How does a small binding protein grip a helical surface where charged and oily side chains lie side by side? Covering the oily ones is favorable, but any carboxylate that loses its water needs a new polar partner. That was the problem posed by an acid-rich site on our target, a helix-turn-helix domain-containing protein from Clostridia.

The target sequence was: MYDDKAKIRDELIMTLTAELPVMRARLGMSQEVMASAIGVSRQTYSAIETRTKKMSWTMFMALIAVLDMNEATSVMLDQIPDFIQTIRQLTEKK

The starting binder was this nanobody: QVQLVESGGGLVQAEGSLRLSCLVSGDYDDSLSMGWYRQAPGKQREFVARISFSGNLFYADSVRGRFTISKDNSKKTLYLQMGSLQPEDTAVYYCRLIYDRDYWGQGTQVTVSS

Predicted complex (target, then binder):
Amino acid sequence: MYDDKAKIRDELIMTLTAELPVMRARLGMSQEVMASAIGVSRQTYSAIETRTKKMSWTMFMALIAVLDMNEATSVMLDQIPDFIQTIRQLTEKK
Amino acid sequence: QVQLVESGGGLVQAEGSLRLSCLVSGDYDDSLSMGWYRQAPGKQREFVARISFSGNLFYADSVRGRFTISKDNSKKTLYLQMGSLQPEDTAVYYCRLIYDRDYWGQGTQVTVSS
């Protein structure tokens, strides 16, 4: 079996990518504003949402931080099955 | 398999204080988001306060500055410290945990008299 952590990160990235347009719309943010919030160009951000470019793990964590700062999207993150628990397993416990 | 039990409600005079507790039992993950909601007679259930998985604190505008949410993971207890209580705070208060589904407690009544 390949690196299980890399496969798990890829699955989390795919899950967030699928939800990202809805969550951004819930925040009332344009792609430009969201890109600015996480320190990337709008072109890079747009490519992530259209799946032209794969989101990096560091971009994933930045987006999670932005989404968890707003109550509505923070709740949406909690409602994705096993999503937050899986993130925690990869990032907090050794 | 998660159960939530609220306590600490009661009758209190305006400007008084109460601390609500929510004991969590079962398969509980300390990182899970938890919060308080309330429902006054004849009104819809409304958000009061929440701690997100990463520790962000959220408050409804109507309680900001008067209520404080906290949790003690060693005791598996969520708290709501309510100060400067007003009759408008009268409601049944519910503990909520979002996990594989929504878990709600049975509620604890808070009644604020003038």

Residues are numbered sequentially along each chain, not by an antibody scheme, and every mutation was in the binder. All structures and binding outcomes here were computed, and none was measured.

At the outset, the binder's CDR2 loop supplied most of the contacts, reaching target residues that included D68, M69, S74 and D78, with help from CDR1 and CDR3. Each step began from the best design so far, the working design, and was judged against it.

## Step 1: F53I

In the F53I variant, the binder's predicted hold on the target was weaker. The phenylalanine had rested against target I64, D68 and I84. The shorter, branched isoleucine may have lacked the necessary reach, but no reliable structure emerged to confirm that.

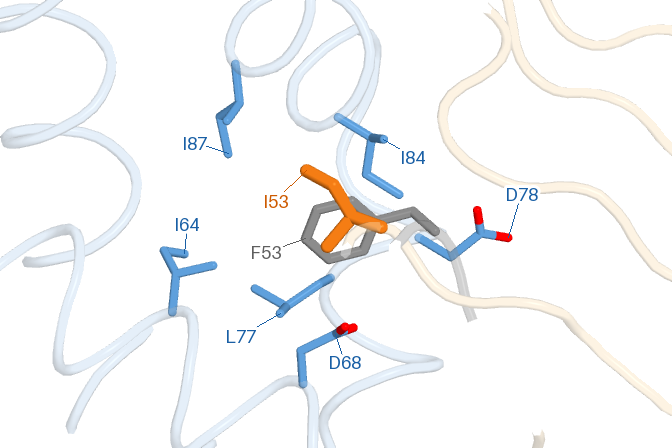
F53I near target I64, D68 and I84, with the old side chain gray, the new one orange and target residues blue. The close-ups each come from a single predicted structure, whose polar contacts are dashed; a bond that most other predictions lack is treated as absent in the text.

## Step 2: D30E and S52G

Checked in silico, D30E with S52G looked like a major downgrade, and the binder's placement became uncertain. Binder D30 had no lasting contact, whereas S52 had hydrogen-bonded to target D68. Losing that hydroxyl was the likelier cause, though the mutations were not separated.

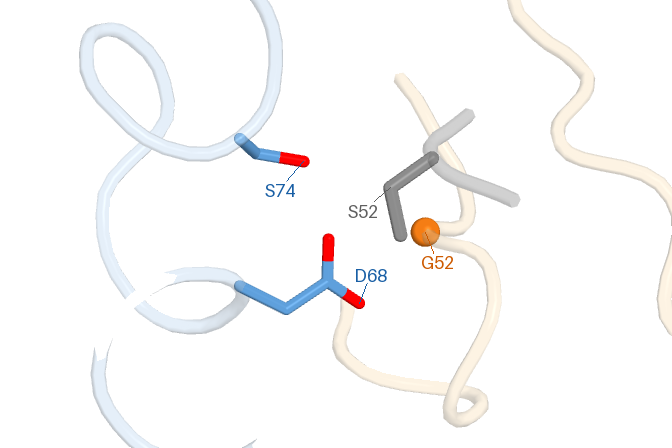
S52G beside target D68 and S74.

## Step 3: L32Y and R50G

Taken together, L32Y and R50G appeared to disfavor predicted binding. Binder L32 had only grazed target Q85, but R50 had hydrogen-bonded to target S74, leaned on V75 and formed a salt bridge with D78. Glycine offered no side chain for that work, which may explain why the complex was poorly defined.

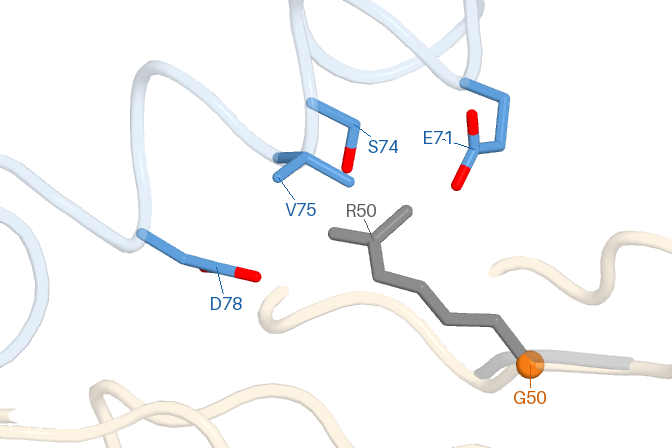
R50G, overlaid on the earlier pose, with target S74, V75 and D78.

## Step 4: R50P and S52E

With R50P and S52E, the modelled hold was much weaker, with no dependable binding geometry. Proline removed the positive charge facing target D78, and glutamate introduced a negative one where serine had met target D68. Either change could have been costly on this acidic surface.

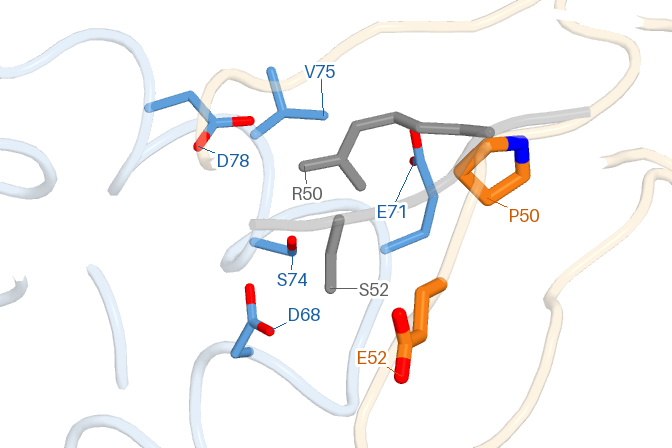
R50P and S52E, overlaid on the earlier pose, with target D68, S74 and D78.

## Step 5: R50T and F53Y

In silico, R50T with F53Y looked like a downgrade. Threonine could not reproduce the salt bridge to target D78, while tyrosine added a hydroxyl to the ring that had touched target I64 and I84. The new contacts were too uncertain to divide the blame.

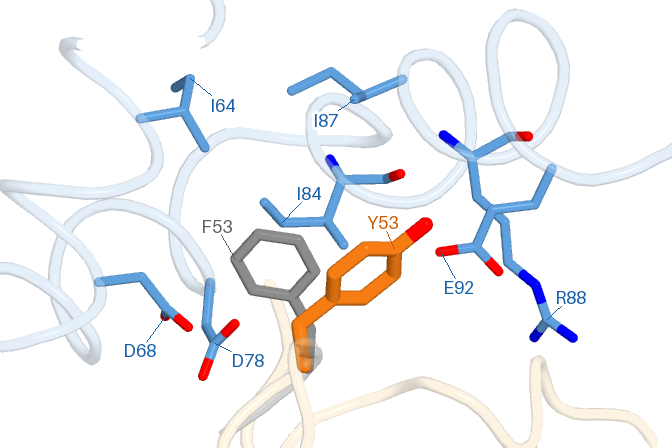
F53Y, overlaid on the earlier pose, with target I64, D68 and I84.

## Step 6: S33N

Taken on its own, S33N appeared binding-neutral in the prediction and was not kept. Asparagine, another small hydrogen-bond donor, preserved serine's bond to target D78. Elsewhere, binder S54 engaged target D68 more fully, perhaps offsetting the loss of binder D29's salt bridge to target R88 and binder Y99's contact with target Q85.

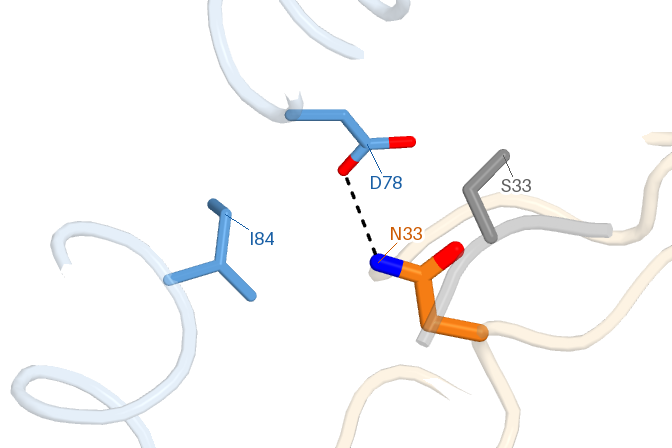
S33N beside target D78 and I84.

## Step 7: R50A and I98N

In the variant carrying R50A and I98N, the predicted hold was far weaker, and the binder could not be placed reliably. Both original side chains had met target D78, arginine through charge and isoleucine through packing, so that part of the interface may have lost both kinds of support.

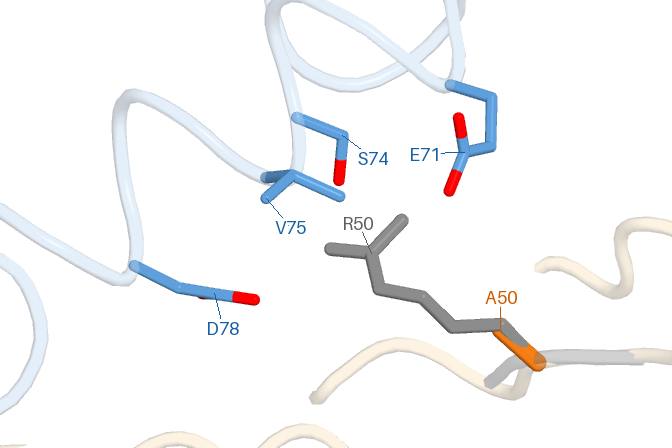
R50A, overlaid on the earlier pose, with target S74, V75 and D78.

## Step 8: S33K and S52Y

Checked computationally, S33K with S52Y looked like a severe downgrade. The serines had hydrogen-bonded to target D78 and D68, respectively. Lysine might seem a natural partner for an acid, but no convincing complex formed, possibly because the larger side chains lacked room.

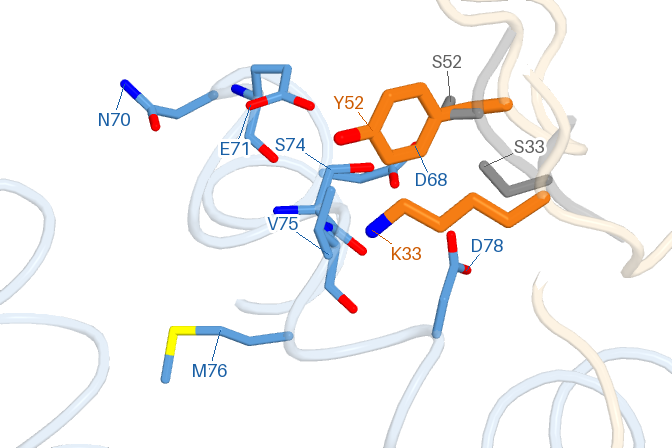
S33K and S52Y, overlaid on the earlier pose, with target D68, S74 and D78.

## Step 9: R50Y

On its own, R50Y appeared to strongly disfavor modelled binding and left the binder's position unresolved. This isolated the arginine, suggesting that an aromatic ring could not replace a flexible cation that reached both S74 and D78 on the target. The starting nanobody was still the working design.

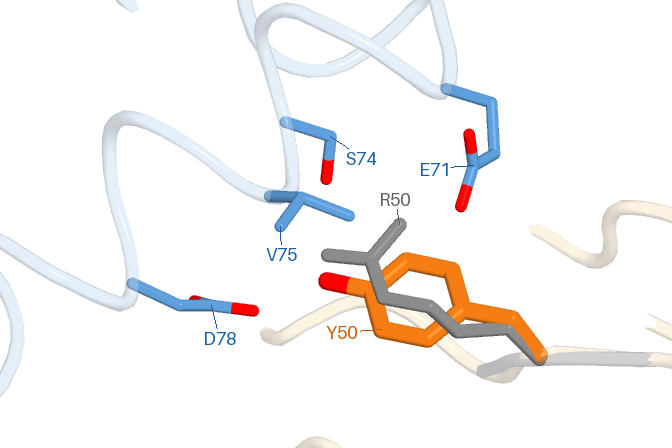
R50Y, overlaid on the earlier pose, with target S74, V75 and D78.

## Step 10: F58I

In the F58I variant, the predicted hold was much stronger, and this became the working design. Isoleucine kept phenylalanine's contacts with target M69, N70 and E71 but gave up S74. New hydrogen bonds joined the binder's framework Y37 to target E71 and its S54 backbone to target D68. Removing the ring plausibly let the surfaces settle closer.

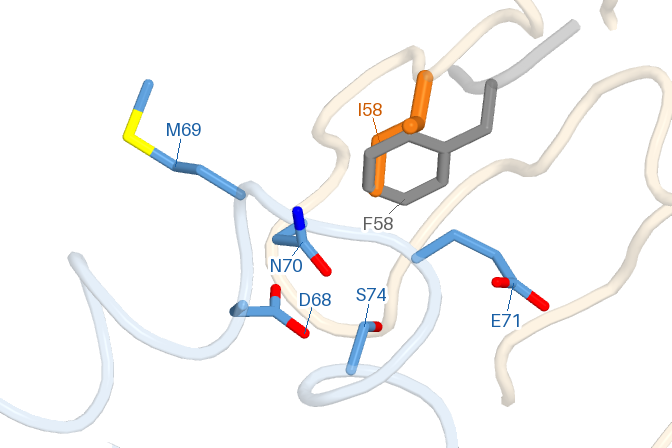
F58I beside target M69, N70, E71 and S74.

## Step 11: S33Y

Tested in silico, S33Y looked like a large downgrade, with no trustworthy arrangement of the complex. Serine and asparagine had both bonded to target D78 from here, so tyrosine was probably too bulky to do the same.

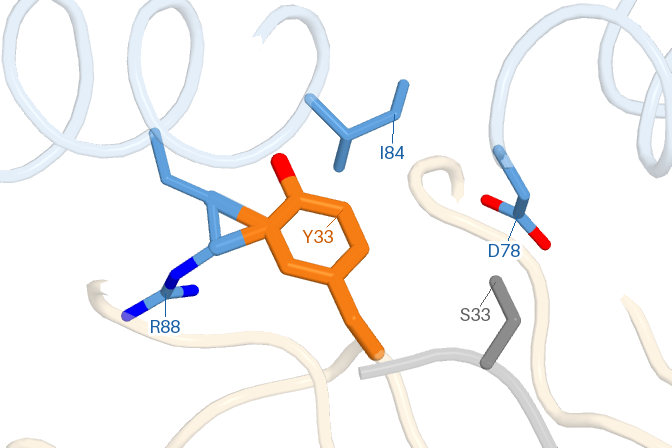
S33Y beside target D78, I84 and R88.

## Step 12: S54L and D100S

As a pair, S54L and D100S appeared to favor predicted binding, and both were carried forward. Leucine traded serine's side-chain hydrogen bond to target D68 for packing against I64 and D68, while the backbone bond survived. Binder Y37 and F53 gained packing against target E71 and I87, respectively, though binder N56 lost its bond to the D68 backbone. Binder position 100 made no steady contact before or after, which pointed toward leucine, but removing a negative charge could also have helped.

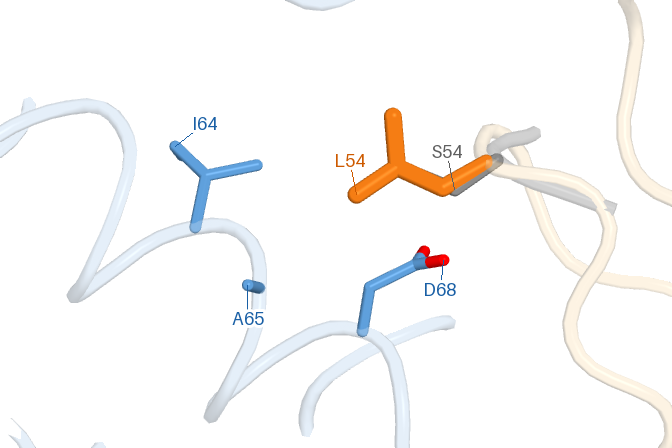
S54L beside target I64, A65 and D68.

## Step 13: L54H and I58Y

With L54H and I58Y, the computed hold was far weaker, and the new contacts could not be trusted. Leucine had covered target I64 and D68, and isoleucine had lain along target M69, N70 and E71. More polar rings may have fitted poorly at either spot.

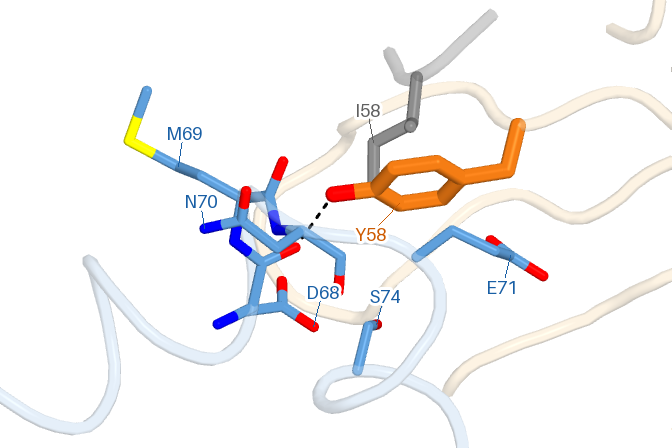
I58Y beside target M69, N70 and E71.

## Step 14: F53K and I98V

Checked in silico, F53K with I98V looked like an upgrade, and both entered the working design. The phenylalanine had by then been resting on target I84, I87 and R88. Lysine instead lay against target I84 and D78 and hydrogen-bonded to the D78 backbone, while its own backbone bonded to D78 and R88. Its long carbon chain and polar tip seemed suited to this mixed surface.

Valine kept isoleucine's contacts with target V75 and Q79 but released D78, perhaps making room. Binder L54 also gained contact with target I84 and R88 while losing its backbone bond to D68. Neither mutation could be credited alone.

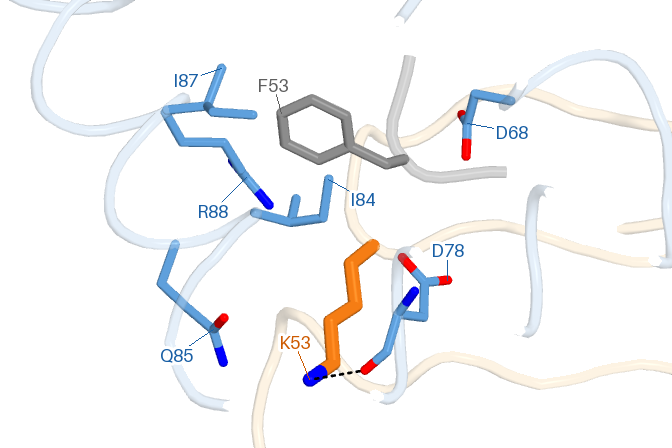
F53K beside target D78, I84, I87 and R88.

## Step 15: S31T and Y99F

Taken together, S31T and Y99F appeared neutral for predicted binding and were left behind. Serine had skimmed target Q85 and R88, threonine skimmed only R88, and either ring merely brushed target Q79. Such conservative changes at the margin presumably had little to disturb.

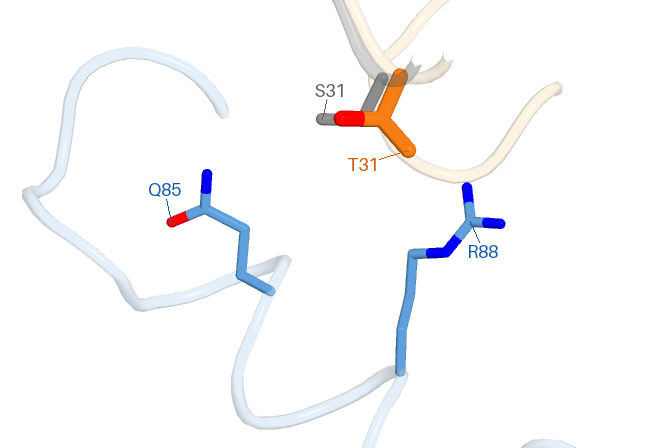
S31T beside target Q85 and R88.

## Step 16: S31D and S52K

In the variant with S31D and S52K, the predicted hold was much weaker, so the working design stood. Aspartate only grazed target Q85, while lysine replaced serine's hydrogen bond to target D68 with a salt bridge, packing and a bond to that residue's backbone. Those gains did not explain the result. Losses elsewhere may have mattered, including binder Y37's packing against target E71, binder L54's against D68 and binder K53's backbone bond to R88.

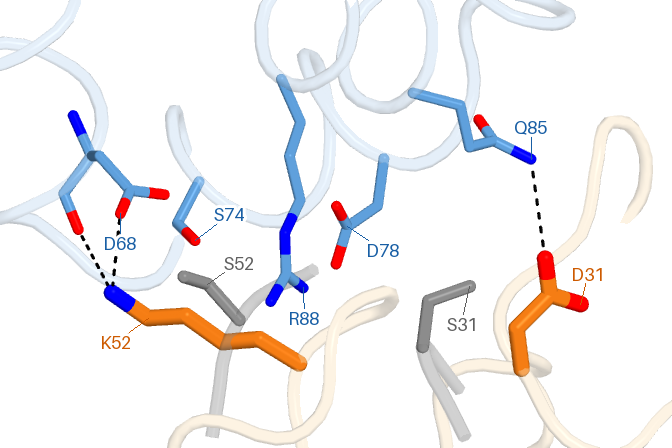
S52K and S31D with target D68, Q85 and R88.

## The design and its target

The best design came from step 14. It carried F53K, S54L, F58I, I98V and D100S, and was predicted to bind far better than the start, with a confidently modelled interface.

Its sequence was: QVQLVESGGGLVQAEGSLRLSCLVSGDYDDSLSMGWYRQAPGKQREFVARISKLGNLIYADSVRGRFTISKDNSKKTLYLQMGSLQPEDTAVYYCRLVYSRDYWGQGTQVTVSS

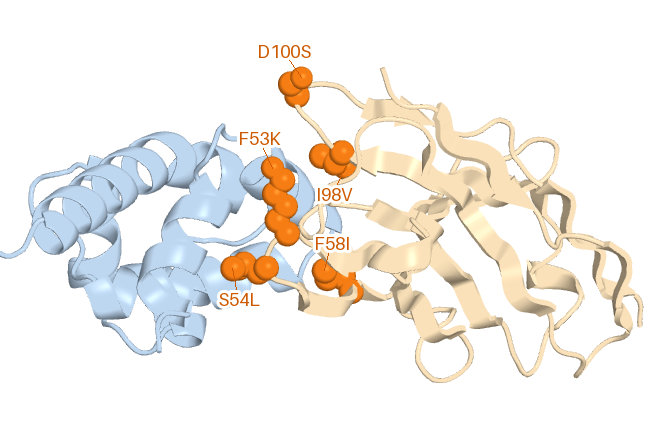
The whole final complex, with the target pale blue, the binder pale orange and side chains that differ from the start as orange spheres.

So what did this target want? The predictions favored well-fitted polar partners for its acids. Target D78 paired with binder R50 and a small donor at position 33, target D68 with binder S52 and N56, and target E71 with binder Y37 and R96.

Around those, they favored aliphatic packing. The clearest case was binder I58 against target M69. Binder L54 against target D68 and I84, V98 against V75 and Q79, and the polar-tipped K53 across D78 and I84 were supported only by paired mutations.

On the binder, the predictions argued against replacing R50, putting bulk at 33, using isoleucine at 53 or returning a ring to 58. Every variant that changed S52 also fared badly, though always alongside another mutation. Overall, they favored preserving the arginine and the small hydrogen-bond donors while refining the packing around them.